Mutations at the interface of a nanobody designed against Cmr5

The site on Cmr5, a CRISPR type III-B/RAMP module-associated protein from Eubacteriales, posed a problem of mixed chemistry. Its helices carried aromatic rings alongside charges of both signs, and the adjoining loops offered polar side chains and backbone. A binder had to fit this surface while compensating for the water it displaced.

Target sequence: MTKNVVNERAKFAFEKVSKLHGEALQKYRSHVRSLPAMILSNGFGLAMAFIYSKSDYRIFYKHINEWFKEQKTPGFDGNDLMGIIAESEIDTYRFLEAETLALLEWLKRFAEGADSQ

Starting nanobody (VHH) sequence: QVQLQESGGGLVQPGGSLRLSCAASGSIFGLVVMGWYRQTPGNQRELVATITREGITDYADSLKGRFTISRENAENTVYLQMNSLKPEDTAIYYCKYVLPRSGGRLRSYWGQGTQVTVSS

Predicted complex (target, then binder):
Amino acid sequence: MTKNVVNERAKFAFEKVSKLHGEALQKYRSHVRSLPAMILSNGFGLAMAFIYSKSDYRIFYKHINEWFKEQKTPGFDGNDLMGIIAESEIDTYRFLEAETLALLEWLKRFAEGADSQ
Amino acid sequence: QVQLQESGGGLVQPGGSLRLSCAASGSIFGLVVMGWYRQTPGNQRELVATITREGITDYADSLKGRFTISRENAENTVYLQMNSLKPEDTAIYYCKYVLPRSGGRLRSYWGQGTQVTVSS
Repeated sequence: MTKNVVNERAKFAFEKVSKLHGEALQKYRSHVRSLPAMILSNGFGLAMAFIYSKSDYRIFYKHINEWFKEQKTPGFDGNDLMGIIAESEIDTYRFLEAETLALLEWLKRFAEGADSQ
Repeated sequence: QVQLQESGGGLVQPGGSLRLSCAASGSIFGLVVMGWYRQTPGNQRELVATITREGITDYADSLKGRFTISRENAENTVYLQMNSLKPEDTAIYYCKYVLPRSGGRLRSYWGQGTQVTVSS
């Protein structure tokens, strides 16, 4: 049984990317490449608002929220990422940002490594 | 190498049931996502359901609880129980297994497909 959160991120990312195929996978792969830079350039809150607002990016918002819910991150029981960001203190905000970037690296890695079928 | 063999398709009347099976040959250790997809002429394959080795299931929103995915741990077999079948369920059904490979690669294995036809 693995308790390492790095292994849990990798397993989660594998499971999410494994459900994608064809055109959906190709779009996912194309768009996931820009998300880390978007967070670092525009700030975490604005990046999350953007991906929520755009249909081609909304799947990433969904996956990020699911990750925090599965990890039982405080506040996600009755709220979602945007609600928590709006209420967060700086330490919570930076935690969510760091975890999101770490998750996105695994999502990107598996999306880039997935076969084109 | 993993090879997949689907079975259980056929002709059924509306309201009927079918159980699809997909057996994998070869060694499967560690992480795997197994699932069923379906395809009608002129359309892309659409997700029906997935299941992990641990038994975590996920379903397409449109199926309204009529289909159930399950697996047999000892035989690397995944099943799709389809109840209350409707003519719009007519499609070729494919099973898919996804396994991780070195370097962050994912390998998808698809079966040949099994035809399900729902008509009176």

Each effect was judged by comparing modelled interfaces, so structures and outcomes alike were computed, not measured. Residues were numbered sequentially along each chain, without an antibody numbering scheme. Every mutation was in the binder, and each design was made from and compared with the best design so far.

The first design carried K96T, and the predicted effect on binding was strongly negative. Binder K96, in CDR3, had formed hydrogen bonds to the backbone of target S18 and L20, whereas the threonine variant could not be placed reliably on the target. Lysine holds a hydrogen-bond donor at the end of a long chain, and threonine probably lacked the reach to replace it.

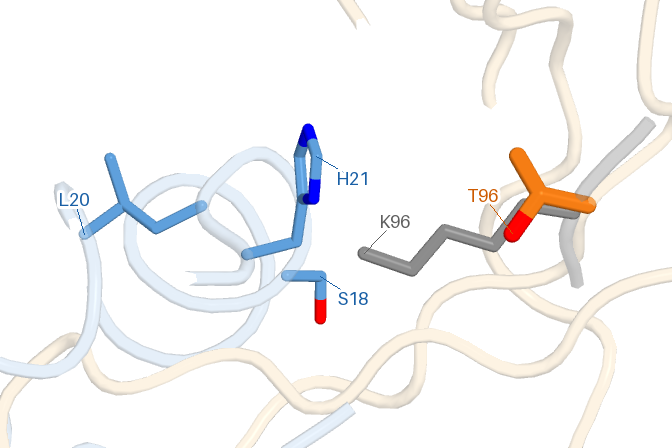
K96T on the earlier design's pose near target S18, L20 and H21, with the old side chain gray, the new one orange and target residues blue. Only one of the repeated predictions is pictured each time, with dashes for its possible hydrogen bonds; the text counts only contacts that most of the models share.

K96G was predicted to weaken binding greatly. Glycine removed the side chain that had reached the target backbone, and the binding mode became uncertain. Since a small polar residue and glycine each failed alone, the length and charge of lysine appeared to matter, and K96 was retained.

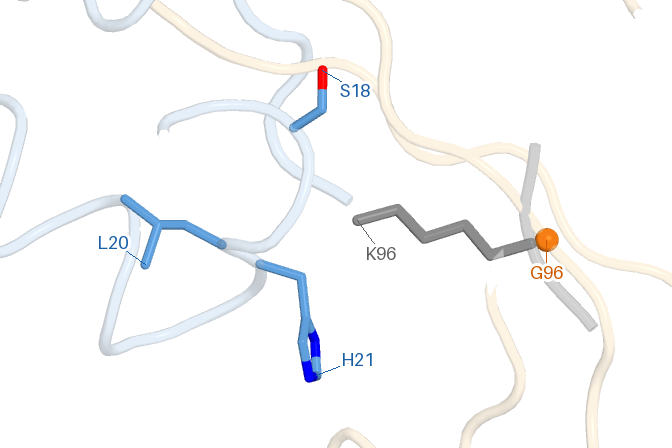
K96G on the earlier design's pose, beside target S18, L20 and H21.

Following G103L, predicted affinity stayed about the same. Neither glycine nor leucine at this CDR3 position made lasting contact with the target, so the added hydrophobic surface apparently had nothing to cover. The mutation was not kept.

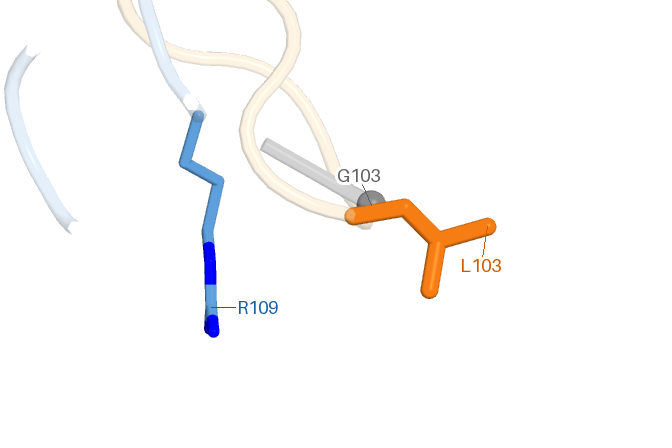
G103L, shown with target R109.

With L106F, the modelled hold on the target weakened sharply. Binder L106, in CDR3, had nestled among target F14, V17, F110 and A114, while its backbone paired with that of target G113 and D115. The variant gave no dependable arrangement. Phenylalanine preserved the hydrophobic character, so its larger, rigid ring was the likely difficulty.

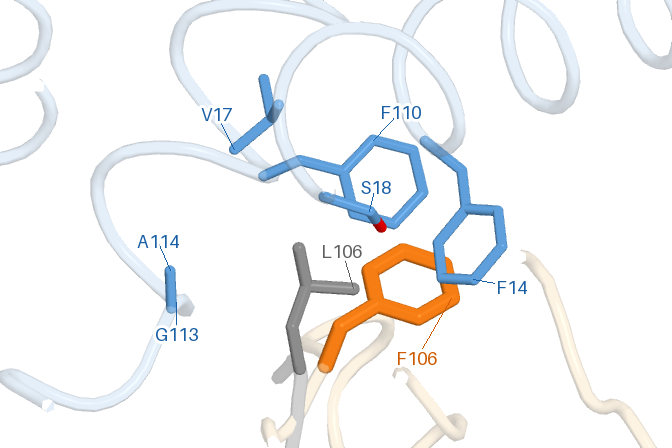
L106F on the earlier design's pose, among target F14, V17, F110 and A114.

The computed effect of G103S+S108Y on binding was negative. Binder G103 had no stable partner, but S108, also in CDR3, had formed a hydrogen bond to target D115. Tyrosine carries its hydroxyl much farther from the backbone and may have fitted poorly there, although the new contacts were uncertain and neither mutation was tested alone.

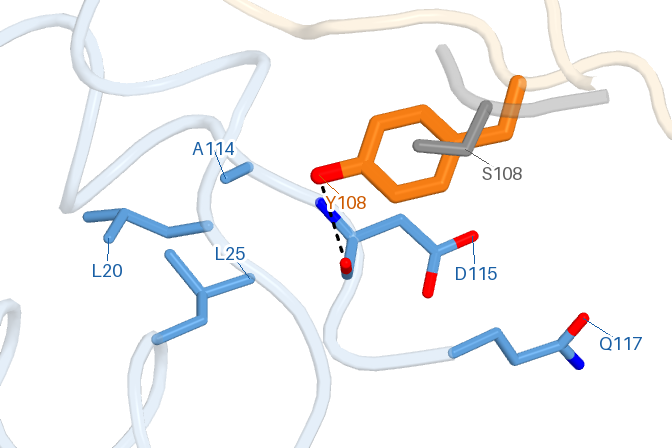
S108Y, shown with target L20, A114, D115 and Q117.

In the computational screen, R105S+L106W+S108N was predicted to weaken binding severely. Binder R105 had only grazed target G113, whereas L106 had occupied the hydrophobic patch and S108 had bonded to target D115. No trustworthy complex emerged. Crowding by tryptophan would agree with the L106F result, but the other mutations could have contributed.

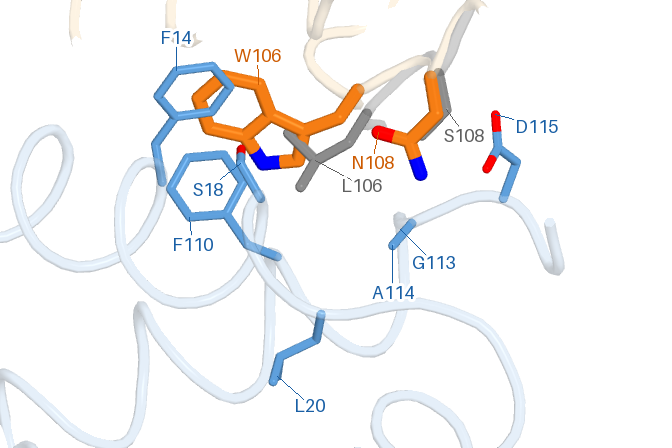
L106W+S108N on the earlier design's pose, near target F14, F110, G113 and D115.

Predicted affinity after L99A+G103T+R107L fell steeply, and the binder's position became unclear. Among these CDR3 residues, L99 had made only marginal contact with target F14, R107 had brushed target D115, and G103 had no regular partner. The contacts did not explain so large a loss, which might have reflected a change in loop shape.

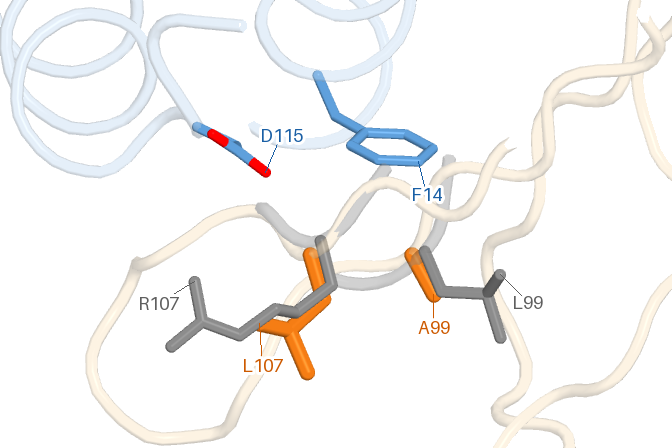
L99A+R107L, shown with target F14 and D115.

When D58S+G104H+L106Y was applied, binding was expected to be far weaker. Binder D58, in CDR2, had formed a salt bridge with target K19, G104 had skimmed target R109, F110 and G113, and L106 had rested in the hydrophobic patch. The variant could not be positioned with confidence. The lost charge and another aromatic ring at binder position 106 were both plausible causes, and the starting sequence remained the best design so far.

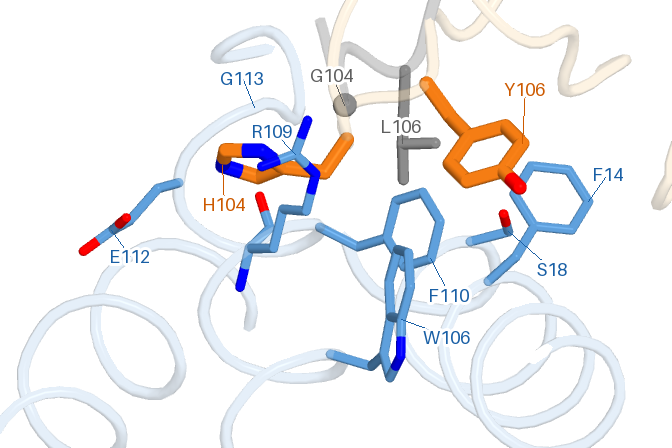
G104H+L106Y on the earlier design's pose, near target F14, W106, R109 and F110.

The predicted effect of E54D+L99I+L106T on binding was positive, and this became the best design so far. In CDR2, binder D54 kept the salt bridge to target K11 and still lay near the like charge of target E15. Binder I99 met target F14 as lightly as leucine had. Binder T106 retained contact with target F14 and F110 and the backbone bond to G113, but gave up target V17, A114 and D115. The bonds from binder K96 to the target backbone also disappeared. These contacts did not account for the gain, and no single mutation could be credited, but a smaller residue was evidently acceptable at position 106.

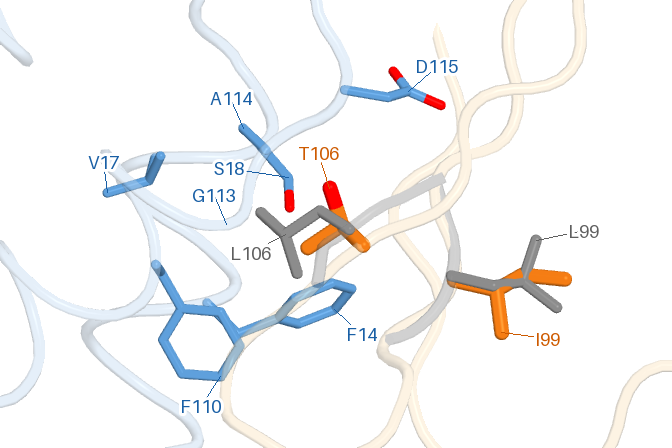
L99I+L106T, shown with target F14, V17, F110 and G113.

T52N was predicted to leave binding essentially unchanged. Binder T52, in CDR2, had rested against target E15, and asparagine kept that contact while adding a hydrogen bond. Binder K96 regained its bond to target S18, and binder D54 no longer sat close to target E15. The new bonds may only have repaid the cost of stripping water from polar groups, and T52 stayed.

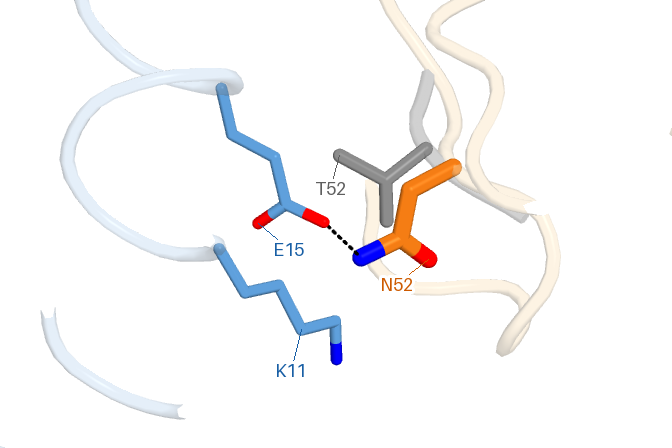
T52N, shown with target K11 and E15.

Following T52Y+V98N+G104E, computed affinity decreased greatly, with no well-defined complex. Binder T52 had contacted target E15, V98 in CDR3 had lain against target F14 and S18, and G104 had lightly touched the region around target F110. Putting an amide and a carboxylate beside aromatic rings could have been costly, as could the bulk of tyrosine, but these effects were not separable.

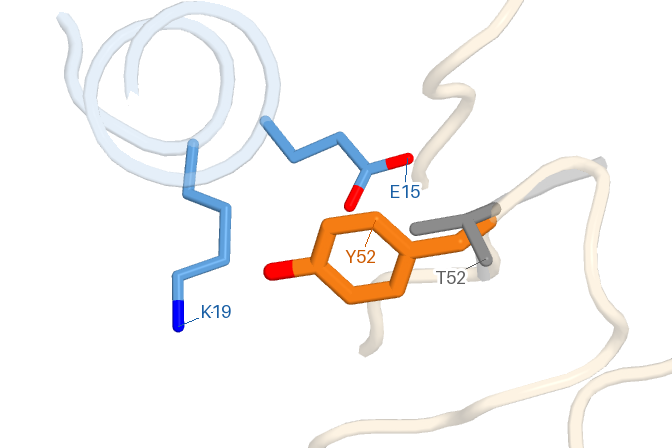
T52Y on the earlier design's pose, beside target E15 and K19.

With R105G, modelled binding persisted at about the same strength. The arginine had made only glancing contact with target F110 and G113. Glycine formed a backbone hydrogen bond with target R109, while binder T106 lost its own with target G113. This looked like an even exchange, and it was not carried forward.

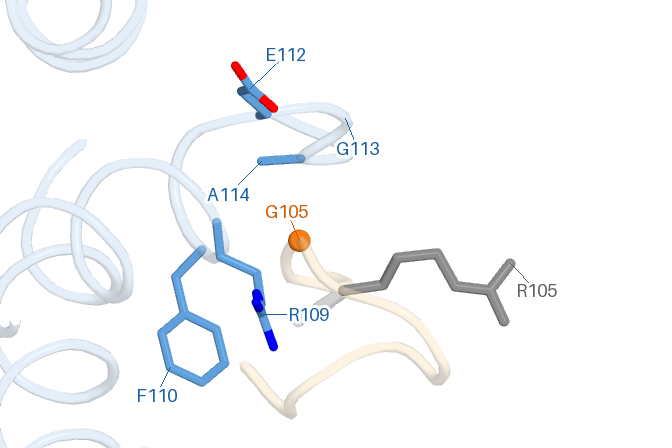
R105G, shown with target R109, F110 and G113.

L31S+D54N+S108G had a strongly negative predicted effect on binding, and the resulting geometry was unreliable. Binder L31, in CDR1, had covered parts of target K11 and F14, D54 had paired with the charge of the same lysine, and S108 had bonded to target D115 through its side chain and backbone. Lost hydrophobic surface, lost charge and a more flexible CDR3 could each have played a part.

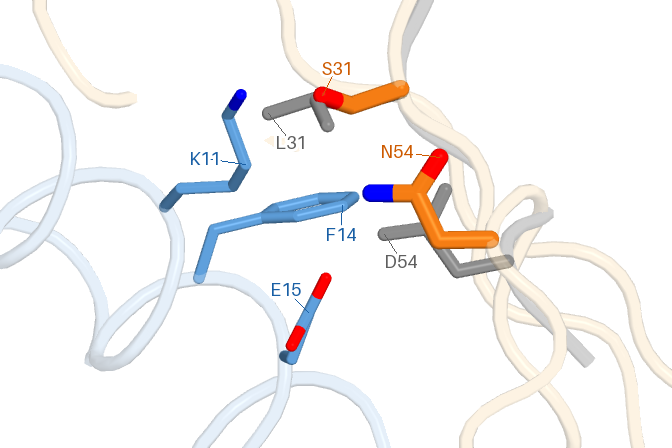
L31S+D54N, shown with target K11, F14 and E15.

D54N+D58G was predicted to weaken binding by a wide margin. The mutations removed the CDR2 carboxylates that had formed salt bridges with target K11 and K19, and no convincing placement remained. The result suggested that matching these lysines with negative charge mattered, without showing which pairing mattered more. Both aspartates were retained.

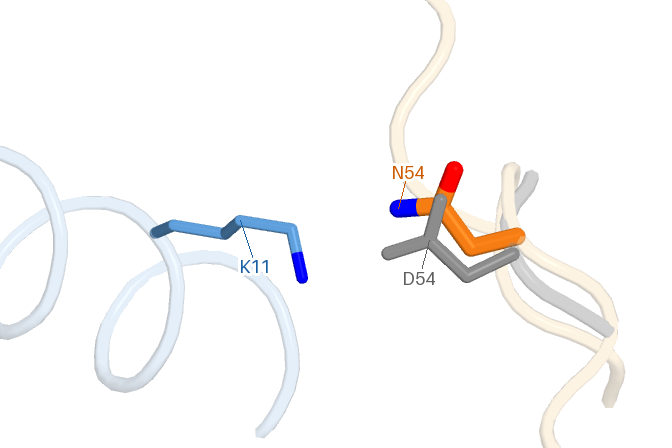
D54N on the earlier design's pose, beside target K11.

After P100L, predicted affinity increased, and the mutation was carried forward. Binder P100, in CDR3, had contacted only target F14, whereas leucine spanned target F14 and F110. Binder T106 let go of target F110 and gained a backbone bond with target D115, and binder K96 again bonded to the backbone of target S18 and L20. As the only mutation, P100L accounted for the gain, probably by covering the aromatic pair better or by freeing the loop from the constraint of proline.

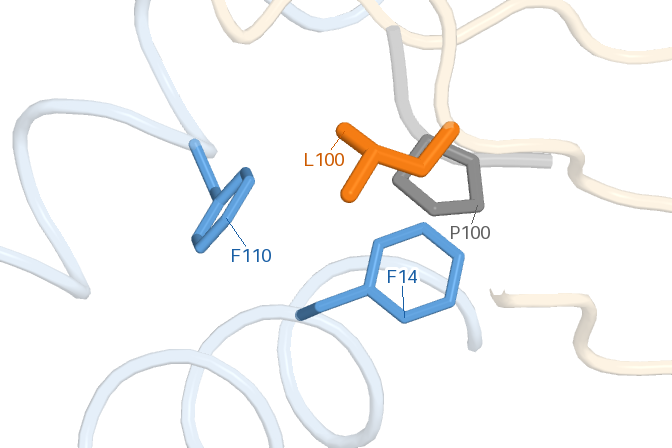
P100L, shown with target F14 and F110.

When T52I was applied, binding was expected to remain much the same. Isoleucine leaned on target E15 as threonine had, and it was not adopted. Together with T52N, this suggested that the position accepted modestly sized side chains, whether polar or not.

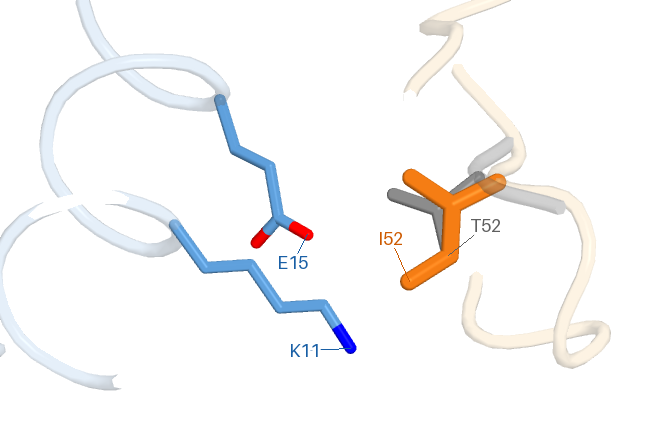
T52I, shown with target K11 and E15.

The computed effect of L31I+V33L+T106L on binding was strongly negative, and the new contacts could not be assigned. In CDR1, binder L31 had lain against target K11 and F14, and V33 against target F14, E15 and S18. Binder T106 had also touched target F14, so reshaping all these side chains may have crowded that ring. Leucine at 106 had been accommodated in the starting design, and the loss could not be pinned on its return.

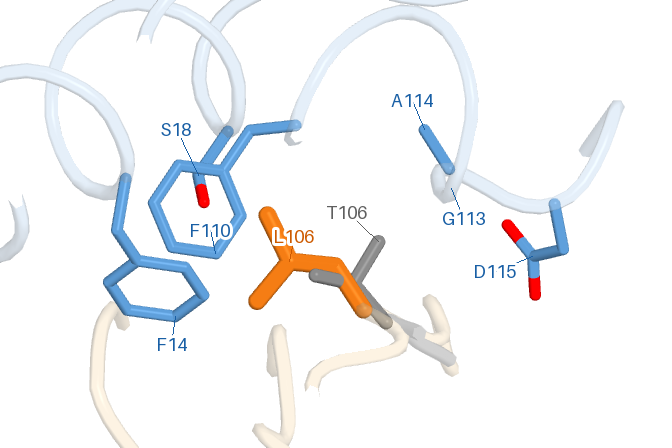
T106L on the earlier design's pose, near target F14, F110, G113 and D115.

T52H+S108R was predicted to weaken binding. Binder H52 touched target K11 as well as E15. Binder R108 kept the backbone bond to target D115, replaced the serine side-chain bond with a salt bridge, and reached target Q117 and the backbone of target V17 and L20. Binder W110 gained a bond to the backbone of target Q117, while binder L31 lost contact with target K11. The added contacts did not explain the decline, though the cost of burying large polar groups may have outweighed them. Neither mutation was kept.

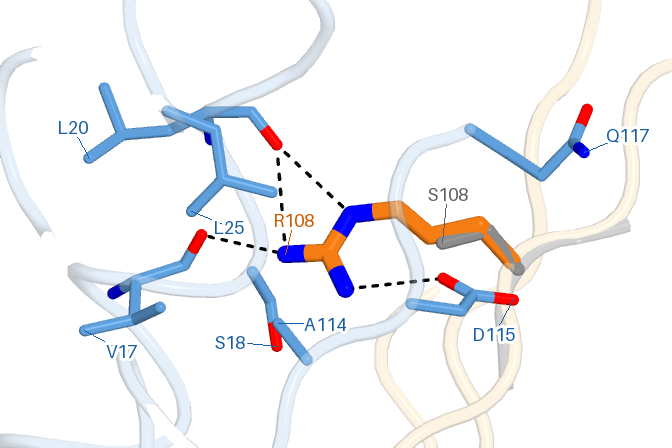
S108R, shown with target V17, L20, D115 and Q117.

Following G104L+S108A, predicted affinity increased, and both mutations were kept. Where binder G104 had only brushed target F110 and G113, leucine lay against target W106, R109 and F110. Binder A108 lacked the serine hydroxyl but stayed against target D115 and preserved its backbone bond to it. Binder T106 now bonded to the backbone of target D115 through its side chain instead of its own backbone. In the framework, R45 settled against target H21 and W110 bonded to the backbone of target Q117. Wider coverage of the aromatic surface was a plausible reason for the gain, although neither mutation was isolated.

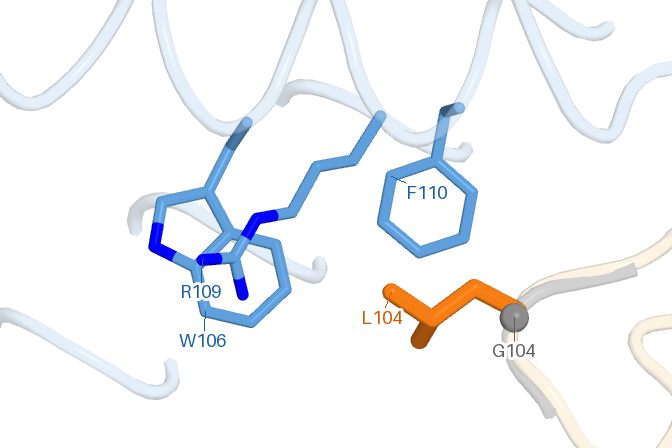
G104L, shown with target W106, R109 and F110.

That design was the best overall and carried E54D+L99I+P100L+G104L+L106T+S108A. It was predicted to bind far better than the starting nanobody, with moderate confidence in the modelled interface.

Final nanobody sequence: QVQLQESGGGLVQPGGSLRLSCAASGSIFGLVVMGWYRQTPGNQRELVATITRDGITDYADSLKGRFTISRENAENTVYLQMNSLKPEDTAIYYCKYVILRSGLRTRAYWGQGTQVTVSS

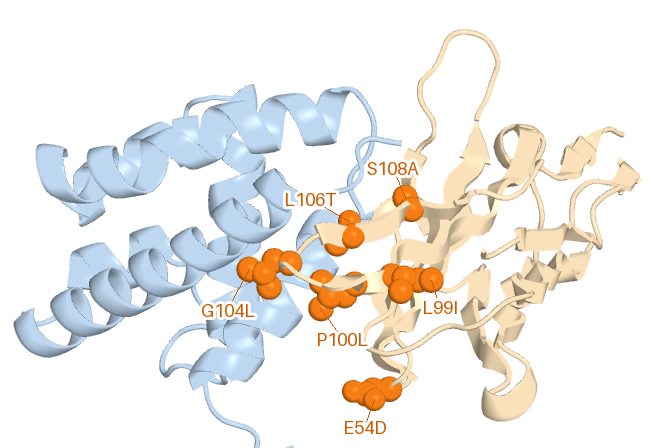
The final complex, with the target pale blue, the binder pale orange and the side chains that differ from the start as orange spheres.

The predictions favored aliphatic side chains over the target's aromatic surface: binder L31, V33 and V98 around target F14, L100 across target F14 and F110, and L104 extending to target W106. Around this core they favored acidic residues at binder positions 54 and 58, facing target K11 and K19, and a lysine at 96 to reach the backbone of target S18 and L20. Compact residues at binder positions 106 and 108 suited the stretch from target G113 to D115, where binder R107 also formed a salt bridge in the final model. Framework residues Y37, Q44, R45 and W110 held the edge around target H21 and E23 but were never varied.

Binder positions 52, 103 and 105 tolerated the single mutations tried, without benefit. The predictions argued most directly against shortening binder K96 or placing an aromatic ring at binder position 106. With less certainty, because the mutations came in combination, they also disfavored removing the CDR2 negative charges, putting polar residues at binder positions 31 and 98, and installing a bulky side chain at 108.